Target, a phage tail assembly protein from Bacillales: MSKNDVVMIELDRPRELRYGHKAIKRLLAMTGKDIENLSTEDLDLEDLEKYLYCGLLSDARDNNETLTLEQMEDLLDQAPSFAELIEKMNHALESAFGEMVEGNEPVGKQPKTKASPGKSR

Starting design, a 93-residue minibinder: SALKKAIELIKKAFPPDSPDVQELIREIEKIIKEGKETARSVIRLLKFYREVREKELEKAKKKSEKERLELFLKTSFIEGYLLKYGFVLLLNN

Predicted structure:
Amino acid sequence: MSKNDVVMIELDRPRELRYGHKAIKRLLAMTGKDIENLSTEDLDLEDLEKYLYCGLLSDARDNNETLTLEQMEDLLDQAPSFAELIEKMNHALESAFGEMVEGNEPVGKQPKTKASPGKSR
Amino acid sequence: SALKKAIELIKKAFPPDSPDVQELIREIEKIIKEGKETARSVIRLLKFYREVREKELEKAKKKSEKERLELFLKTSFIEGYLLKYGFVLLLNN
């Protein structure tokens, strides 16, 4: 399996931060889709926990763990720094966003066309 | 709109008299005025945002590490805000 662009966070163990379609949909459901009501006064630390929770669920599943939102406060306290958490979150989100934008237009361009008809179908 | 809120956040986080910051704000205002609030416009905006952010972080670093860290955190949250907006546009198509 290729590990290009893998974002890892040092917590209780190294954990992969990954945002697929399911993770993004969960994130939007948990933080609300009403972006216009975001606070201009304070950064929302509770939202940061939700962002990181959604991105860590695939790692937890791959390691046969059940990760809950209530565990996030203690788990994230083990990170090297608060600034590193935010930067890795944005890196993983930006990578996912770029892939979805580019993949959205060529989504149906998998080569199951005439170019590979002689293989298994 | 979410991009008007982004302008407010940018004005609070960045030096308001920076020409690069003012150009960033004008680009956002153009997207709003032209009605081009699309995921593709947001990805281009994010690239420009990062360029401006890096320049301003370099300027802040020369003043003090405290100023650099404060700018780093505020501008990182604004980047996350723009990314969330981009995903909303993309998934609600």

The site on the target was mostly helical. It included a hydrophobic surface formed by Ile24, Leu28, Leu93, Phe97 and Met100, a run of acidic residues (Glu87, Glu94, Glu102 and Glu105), and a loop carrying Ile35 and Leu38. The binder laid helix 4 across this site, with helix 3 next to target Phe97 and helix 1 against the loop. Structures and effects on binding were all computed with a model, not measured. Each variant was made from the best design so far, called the incumbent here. Changed residues always belong to the binder, and the partners they touch to the target.

The first variant was Arg50Asn, in helix 3, where the arginine lay against target Glu94 and formed a salt bridge with it. Computed binding went up, and this became the incumbent. The shorter asparagine only grazed Glu94, while binder Arg53 lost its salt bridge to Glu87 and binder Leu83 its packing against Asn90. These losses do not explain the improvement.

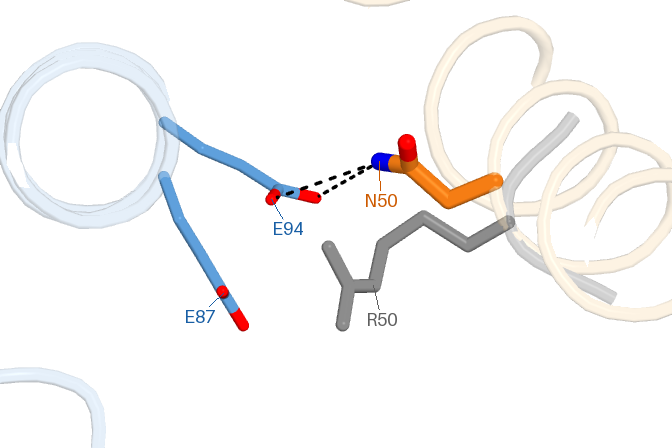
Arg50Asn beside target Glu87 and Glu94, with the old side chain in gray, the new one in orange and target residues in blue. Only one of the repeated predictions is pictured each time, with dashes for its possible hydrogen bonds; a bond that most other predictions lack is treated as absent in the text.

Leu9Tyr and Gly86Met came together. Leu9, in helix 1, rested on target Thr40, and Gly86, in helix 4, just brushed Phe97. The calculation strongly disfavored the pair, which was dropped. The model could no longer place the binder reliably. Both changes added bulk, so crowding is plausible, but neither can be singled out.

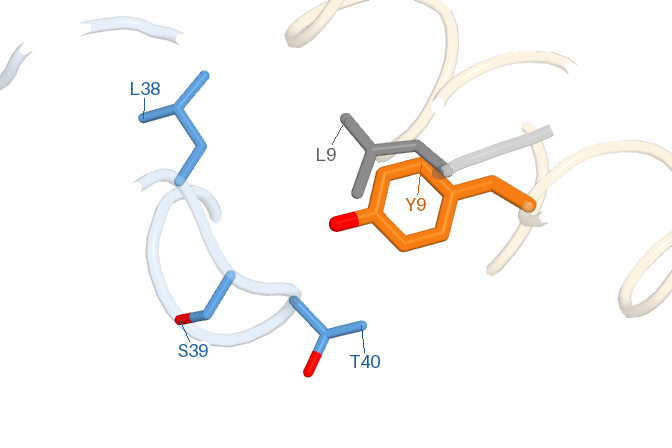
Leu9Tyr with target Leu38, Ser39 and Thr40.

Gly86Ala was paired with Leu91Ala in helix 4. The glycine sat by target Phe97, and Leu91 lightly touched His21, Ile24, Lys25, Leu28 and Met100. By the model, this variant was far less likely to bind, and the incumbent stayed. No dependable complex emerged. Even a methyl group may have been too much at 86, or the leucine may have mattered more than its light contacts suggested.

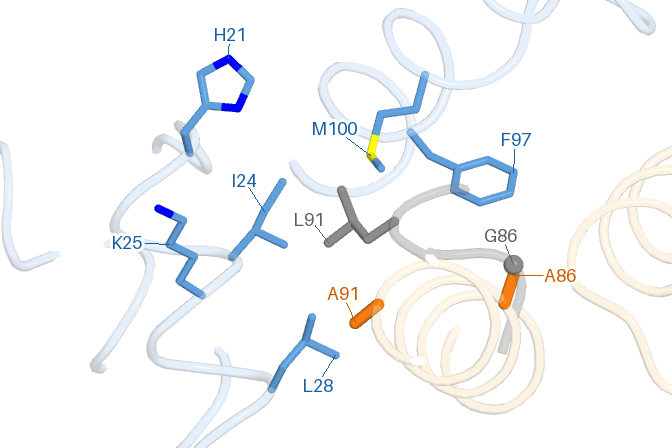
Leu91Ala and Gly86Ala with target residues including Ile24, Leu28 and Phe97.

Ile43Phe and Phe87Ile exchanged side chains between helices 3 and 4. Ile43 had packed against target Phe97 and Val101, and Phe87 against Ile24, Ala96, Phe97 and Met100. Computed binding fell sharply, so the swap was discarded. The binder's placement became uncertain. Since the overall composition was unchanged, side-chain shape probably mattered at one or both positions.

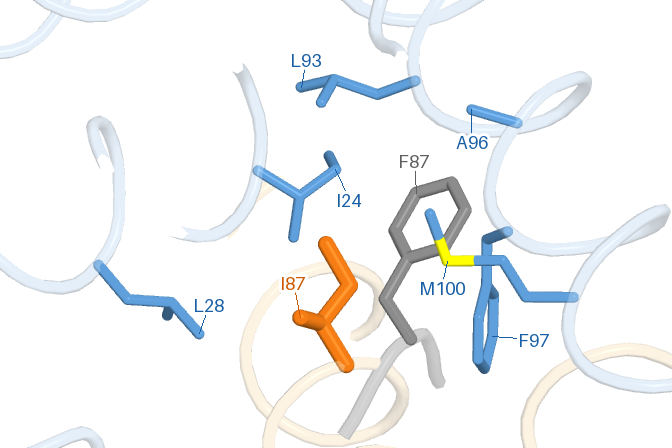
Phe87Ile among target Ile24, Leu93, Ala96, Phe97 and Met100.

Ile43Arg, on its own, replaced the same isoleucine over target Phe97 and Val101. The calculation favored it, and it was carried forward with Asn50. The arginine kept both contacts, extended to Gly98 and Glu102, hydrogen-bonded to the Gly98 backbone and made a salt bridge with Glu102. Arginine likely suited this boundary between greasy and acidic surface because its hydrocarbon stem could cover the former while its charged tip reached the latter.

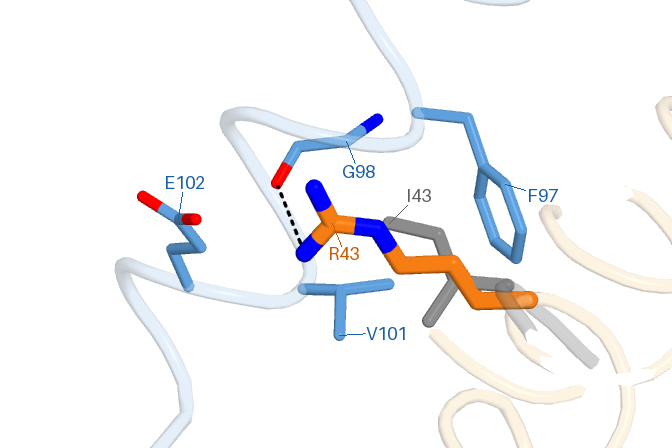
Ile43Arg with target Phe97, Gly98, Val101 and Glu102.

Leu83Lys changed a helix 4 residue nestled among target Asn90, Leu93, Glu94 and Phe97. The model made this variant much less likely to bind, and the leucine stayed. There was no trustworthy bound arrangement to inspect. Although Glu94 offered an opposite charge nearby, the lysine's amine would probably have had to shed its water next to Leu93 and Phe97, which is costly.

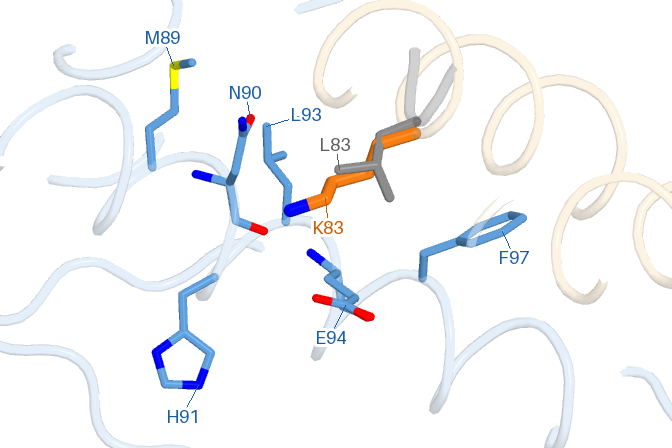
Leu83Lys laid onto the earlier design's pose, near target Asn90, Leu93, Glu94 and Phe97.

Phe87Trp enlarged the ring that by then touched target Ile24, Leu93, Ala96, Phe97 and Met100. Computed binding went down a long way, and the change was rejected. Tryptophan kept those partners except Leu93. Elsewhere, binder Glu79 gained a hydrogen bond to Asn90 and binder Phe77 came off Thr40. The larger indole may have seated less well in the pocket, despite having much the same neighbors.

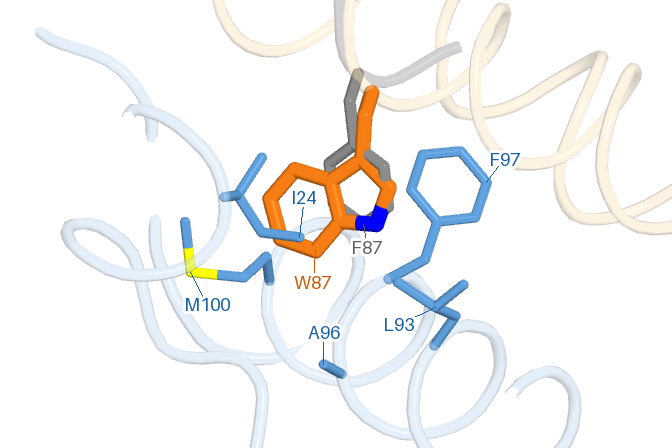
Phe87Trp with target Ile24, Leu93, Ala96, Phe97 and Met100.

Lys5His, in helix 1, replaced a lysine that hydrogen-bonded to the backbone of target Leu38. The calculation was indifferent, so the incumbent stood. Histidine only skimmed Leu38, and binder Phe77 lost its contact with Thr40. The hydrogen bond was apparently worth little, as is common where water can take over.

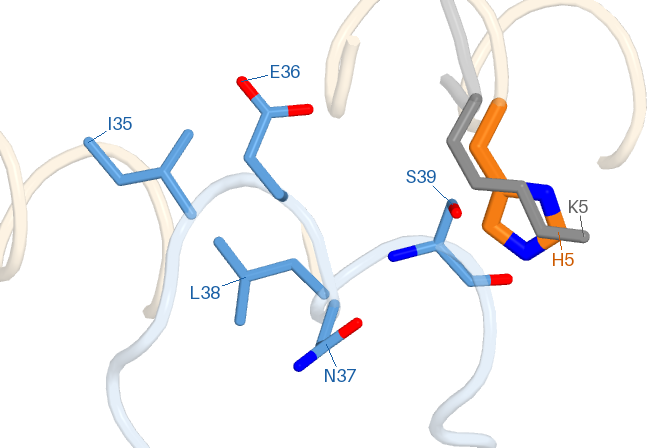
Lys5His beside the target stretch from Ile35 to Ser39.

Gly86Ile put a branched side chain where the glycine had made glancing contact with target Phe97. It was heavily disfavored by the calculation and was not kept. The model found no convincing way to dock it. This change stood alone, and the simplest inference, consistent with the methionine and alanine variants too, is that there was little room for a side chain here.

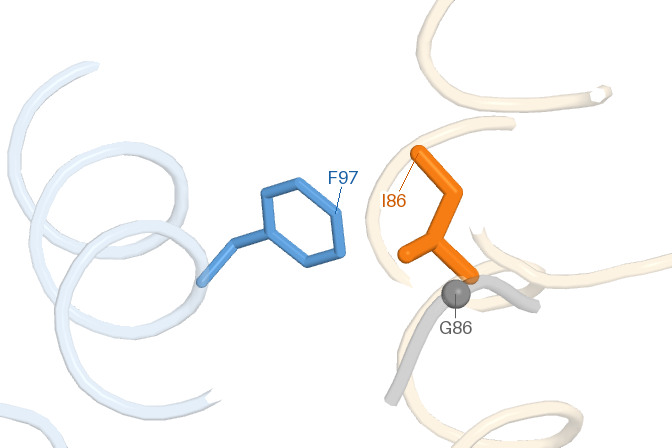
Gly86Ile next to target Phe97.

Leu73Ile moved the branch point of a helix 4 side chain that rested on target Ala83. Computed binding held about level, and the leucine remained. Isoleucine left Ala83 and only brushed Ile86. Binder Phe77 traded Thr40 for Phe82 and Ile86, while binder Lys84 lost a hydrogen bond to the Gly32 backbone, so gains and losses may have cancelled.

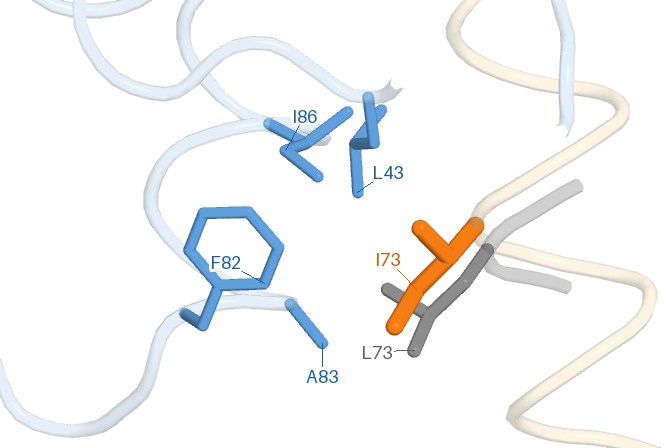
Leu73Ile with target Leu43, Phe82, Ala83 and Ile86.

Ala2Gly removed a helix 1 methyl group that lay against target Ile35. By the model, the variant was about as likely to bind as the incumbent, which was retained. Glycine hardly reached Ile35, suggesting that this small contact contributed little.

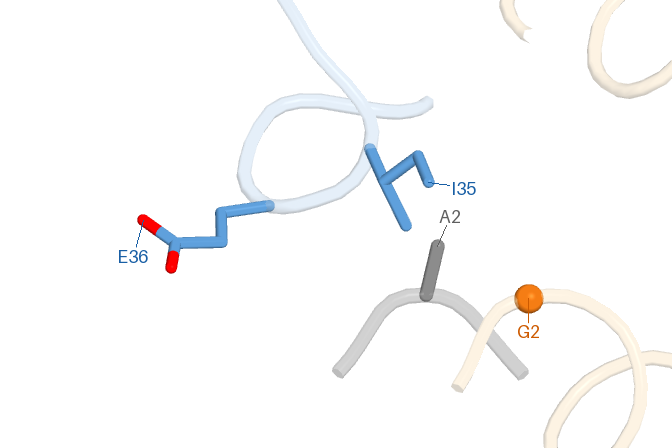
Ala2Gly beside target Ile35 and Glu36.

Arg43Phe replaced the arginine that spanned target Phe97, Gly98, Val101 and Glu102, with its backbone hydrogen bond and salt bridge. Computed binding dropped steeply, and Arg43 stayed. No reliable complex was predicted. Lost polar contacts seem only part of the reason, because isoleucine had docked without them, so the rigid ring probably fitted poorly too. That could have contributed to the earlier result for the Ile43Phe and Phe87Ile pair.

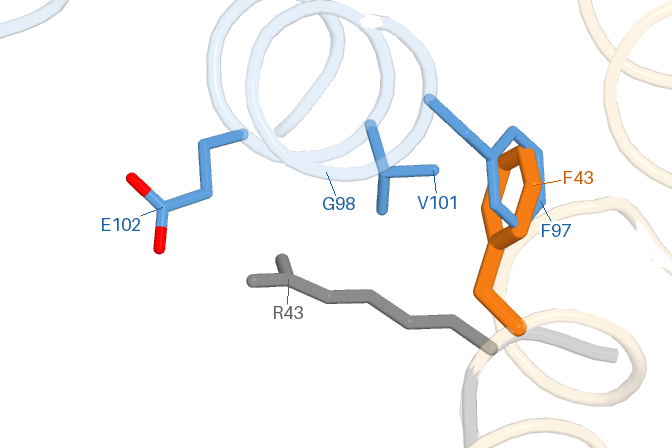
Arg43Phe laid onto the earlier design's pose, with target Phe97, Gly98, Val101 and Glu102.

Ser1Phe and Ala2Leu made the binder's N-terminus more hydrophobic. Ser1 had grazed target Glu36, and Ala2 had sat on Ile35. The calculation disfavored the variant, and it was set aside. Phe1 found no lasting partner and Leu2 merely kept Ile35, while binder Phe77 lost Thr40 and binder Lys84 its hydrogen bond to the Gly32 backbone. The added bulk may have disturbed the fit along the target loop.

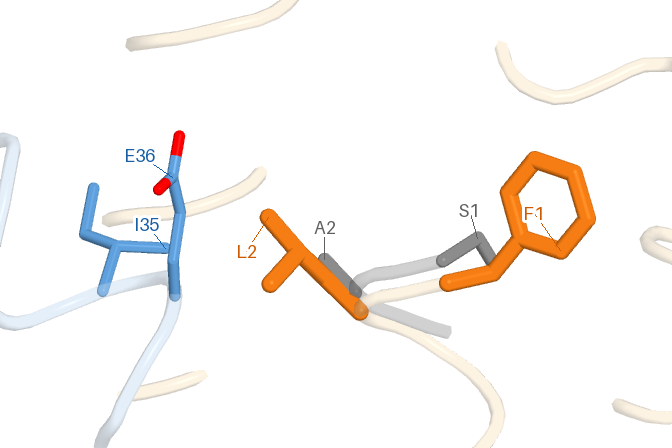
Ala2Leu and Ser1Phe near target Ile35 and Glu36.

Phe87Met came with Asn92Ser. Phe87 occupied the pocket of target Ile24, Leu93, Ala96, Phe97 and Met100, whereas Asn92, in the binder's tail, had no persistent contact. The pair was less likely to bind, by the model, and was not adopted. Methionine held on to Ile24, Leu93 and Phe97 but lost Ala96 and Met100, and Ser92 stayed unengaged. An underfilled pocket is the likelier cause, although the changes were not separated.

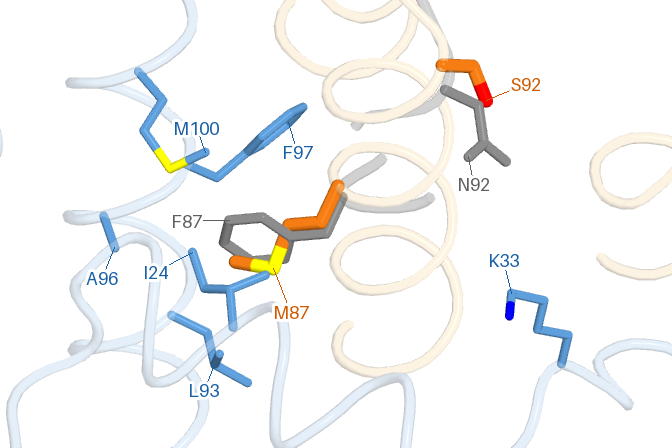
Phe87Met and Asn92Ser with target residues including Ile24, Leu93 and Phe97.

Phe87Lys and Leu91Glu changed that same pocket residue and the leucine that skimmed target His21, Ile24, Lys25 and Leu28. Computed binding plunged, leaving the incumbent in place. The model could not settle on a bound position. Burying a charge in the hydrophobic pocket probably cost more than any pairing of binder Glu91 with target Lys25 could repay, though either change could have done harm.

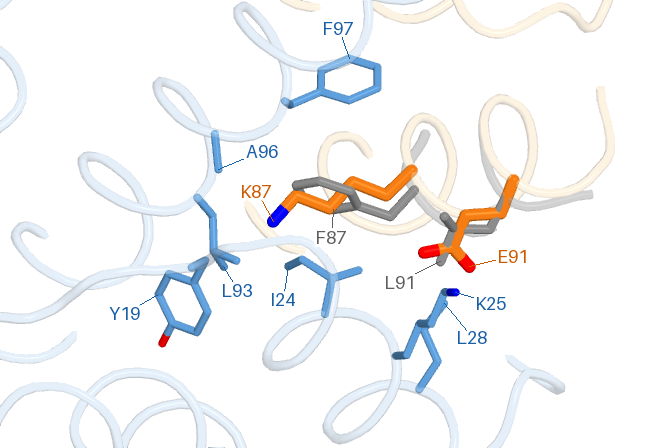
Phe87Lys and Leu91Glu laid onto the earlier design's pose, near target Ile24, Lys25, Leu28 and Phe97.

Leu73Phe and Glu79Arg were combined in helix 4. Leu73 touched target Ala83, while Glu79 lay on Asn90, close to the like charge of Glu94. This variant was favored by the calculation and became the incumbent. Phe73 covered Phe82, Ala83 and Ile86, and Arg79 kept Asn90 while forming salt bridges with Glu87 and Glu94. Binder Arg53 also regained its bridge to Glu87, binder Ala2 made a backbone hydrogen bond to Glu36, and binder Phe77 picked up Asp42. Broader packing and turning repulsion into attraction could both have helped, but their shares are unknown.

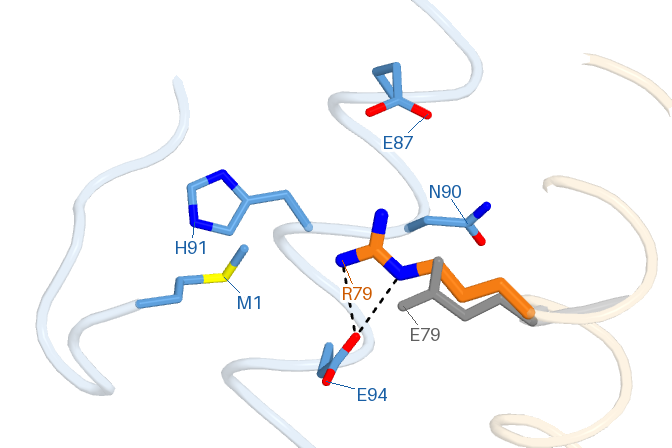
Glu79Arg with target Glu87, Asn90, His91 and Glu94.

Lys5Ile was tried with Arg79Lys. Lys5 by then only brushed target Leu38, while Arg79 lay on Asn90 and bridged Glu87 and Glu94. Computed binding scarcely moved, and neither change was kept. Ile5 settled against Glu36, Lys79 retained Asn90 and the Glu94 bridge but not Glu87, and binder Phe77 lost Leu38. Unless the changes offset each other, either positive side chain seemed adequate at 79.

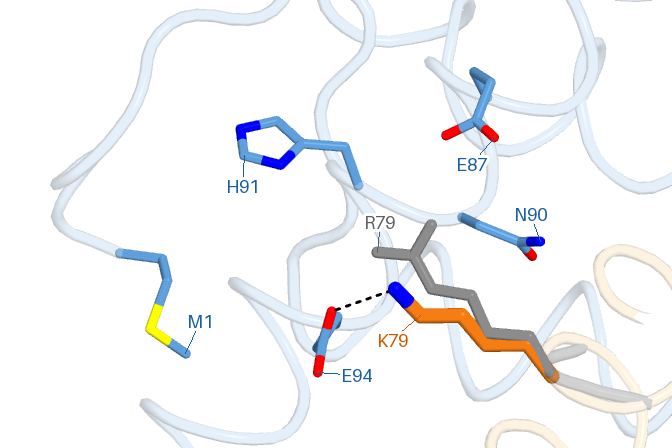
Arg79Lys with target Glu87, Asn90, His91 and Glu94.

Arg53Asn shortened the helix 3 residue that formed a salt bridge with target Glu87. The calculation showed no real preference, so the arginine remained. Asparagine made no consistent contact, binder Ala2 gained packing against Ile35, and binder Phe77 lost Glu41. The bridge looked dispensable, perhaps because binder Arg79 also paired with Glu87.

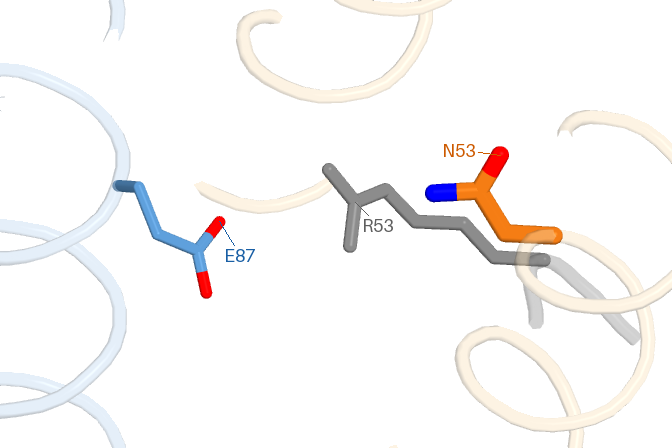
Arg53Asn and target Glu87.

Leu90Gln, near the end of helix 4, replaced a leucine lying against target Phe97, Met100 and Val101. By the model, the result was far less likely to bind, and it was discarded. Glutamine kept Met100 and Val101 and added a hydrogen bond to the Met100 backbone, but left Phe97. Binder Val88 gained Ile35, while binder Ala2, Arg40 and Phe77 lost their hydrogen bond to Glu36, packing against Glu105 and packing against Leu38, respectively. The new hydrogen bond apparently could not make up for poorer hydrophobic cover.

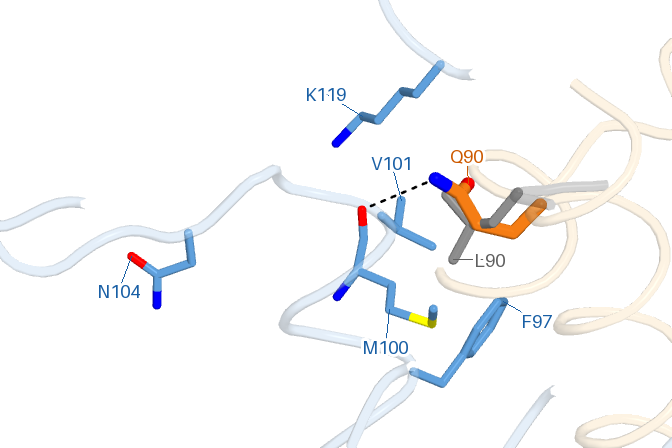
Leu90Gln with target Phe97, Met100, Val101 and Asn104.

The best design overall carried Ile43Arg, Arg50Asn, Leu73Phe and Glu79Arg. The calculation favored it far above the start, and its interface was predicted with confidence.

Its sequence: SALKKAIELIKKAFPPDSPDVQELIREIEKIIKEGKETARSVRRLLKFYNEVREKELEKAKKKSEKERLELFFKTSFIRGYLLKYGFVLLLNN

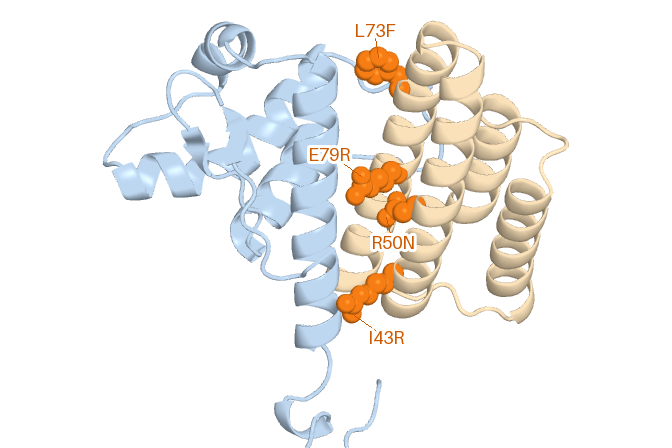
The whole final complex, with the target in pale blue, the binder in pale orange and side chains that differ from the start as orange spheres.

Against this target, the predictions favored a closely fitted hydrophobic center on binder helix 4, gathered around target Phe97. That meant leucine at 83 and 90, phenylalanine at 87 in the pocket by target Ile24 and Leu93, and glycine at 86, where space appeared tight. Around that center they favored long, positive side chains facing the target's glutamates: arginine at 43 reaching Glu102, and arginine or perhaps lysine at 79 near Glu94. The gain with Arg79 came jointly with phenylalanine at 73, over target Phe82, Ala83 and Ile86. Salt bridges were not automatically useful, since asparagine was preferred to arginine at binder position 50 and matched it at 53. Modest changes at binder positions 2 and 5 made little difference.

The predictions argued against charged or polar residues in the hydrophobic center, a larger or slimmer replacement for binder Phe87, added bulk at 86, phenylalanine at 43, and large greasy residues at the binder's N-terminus.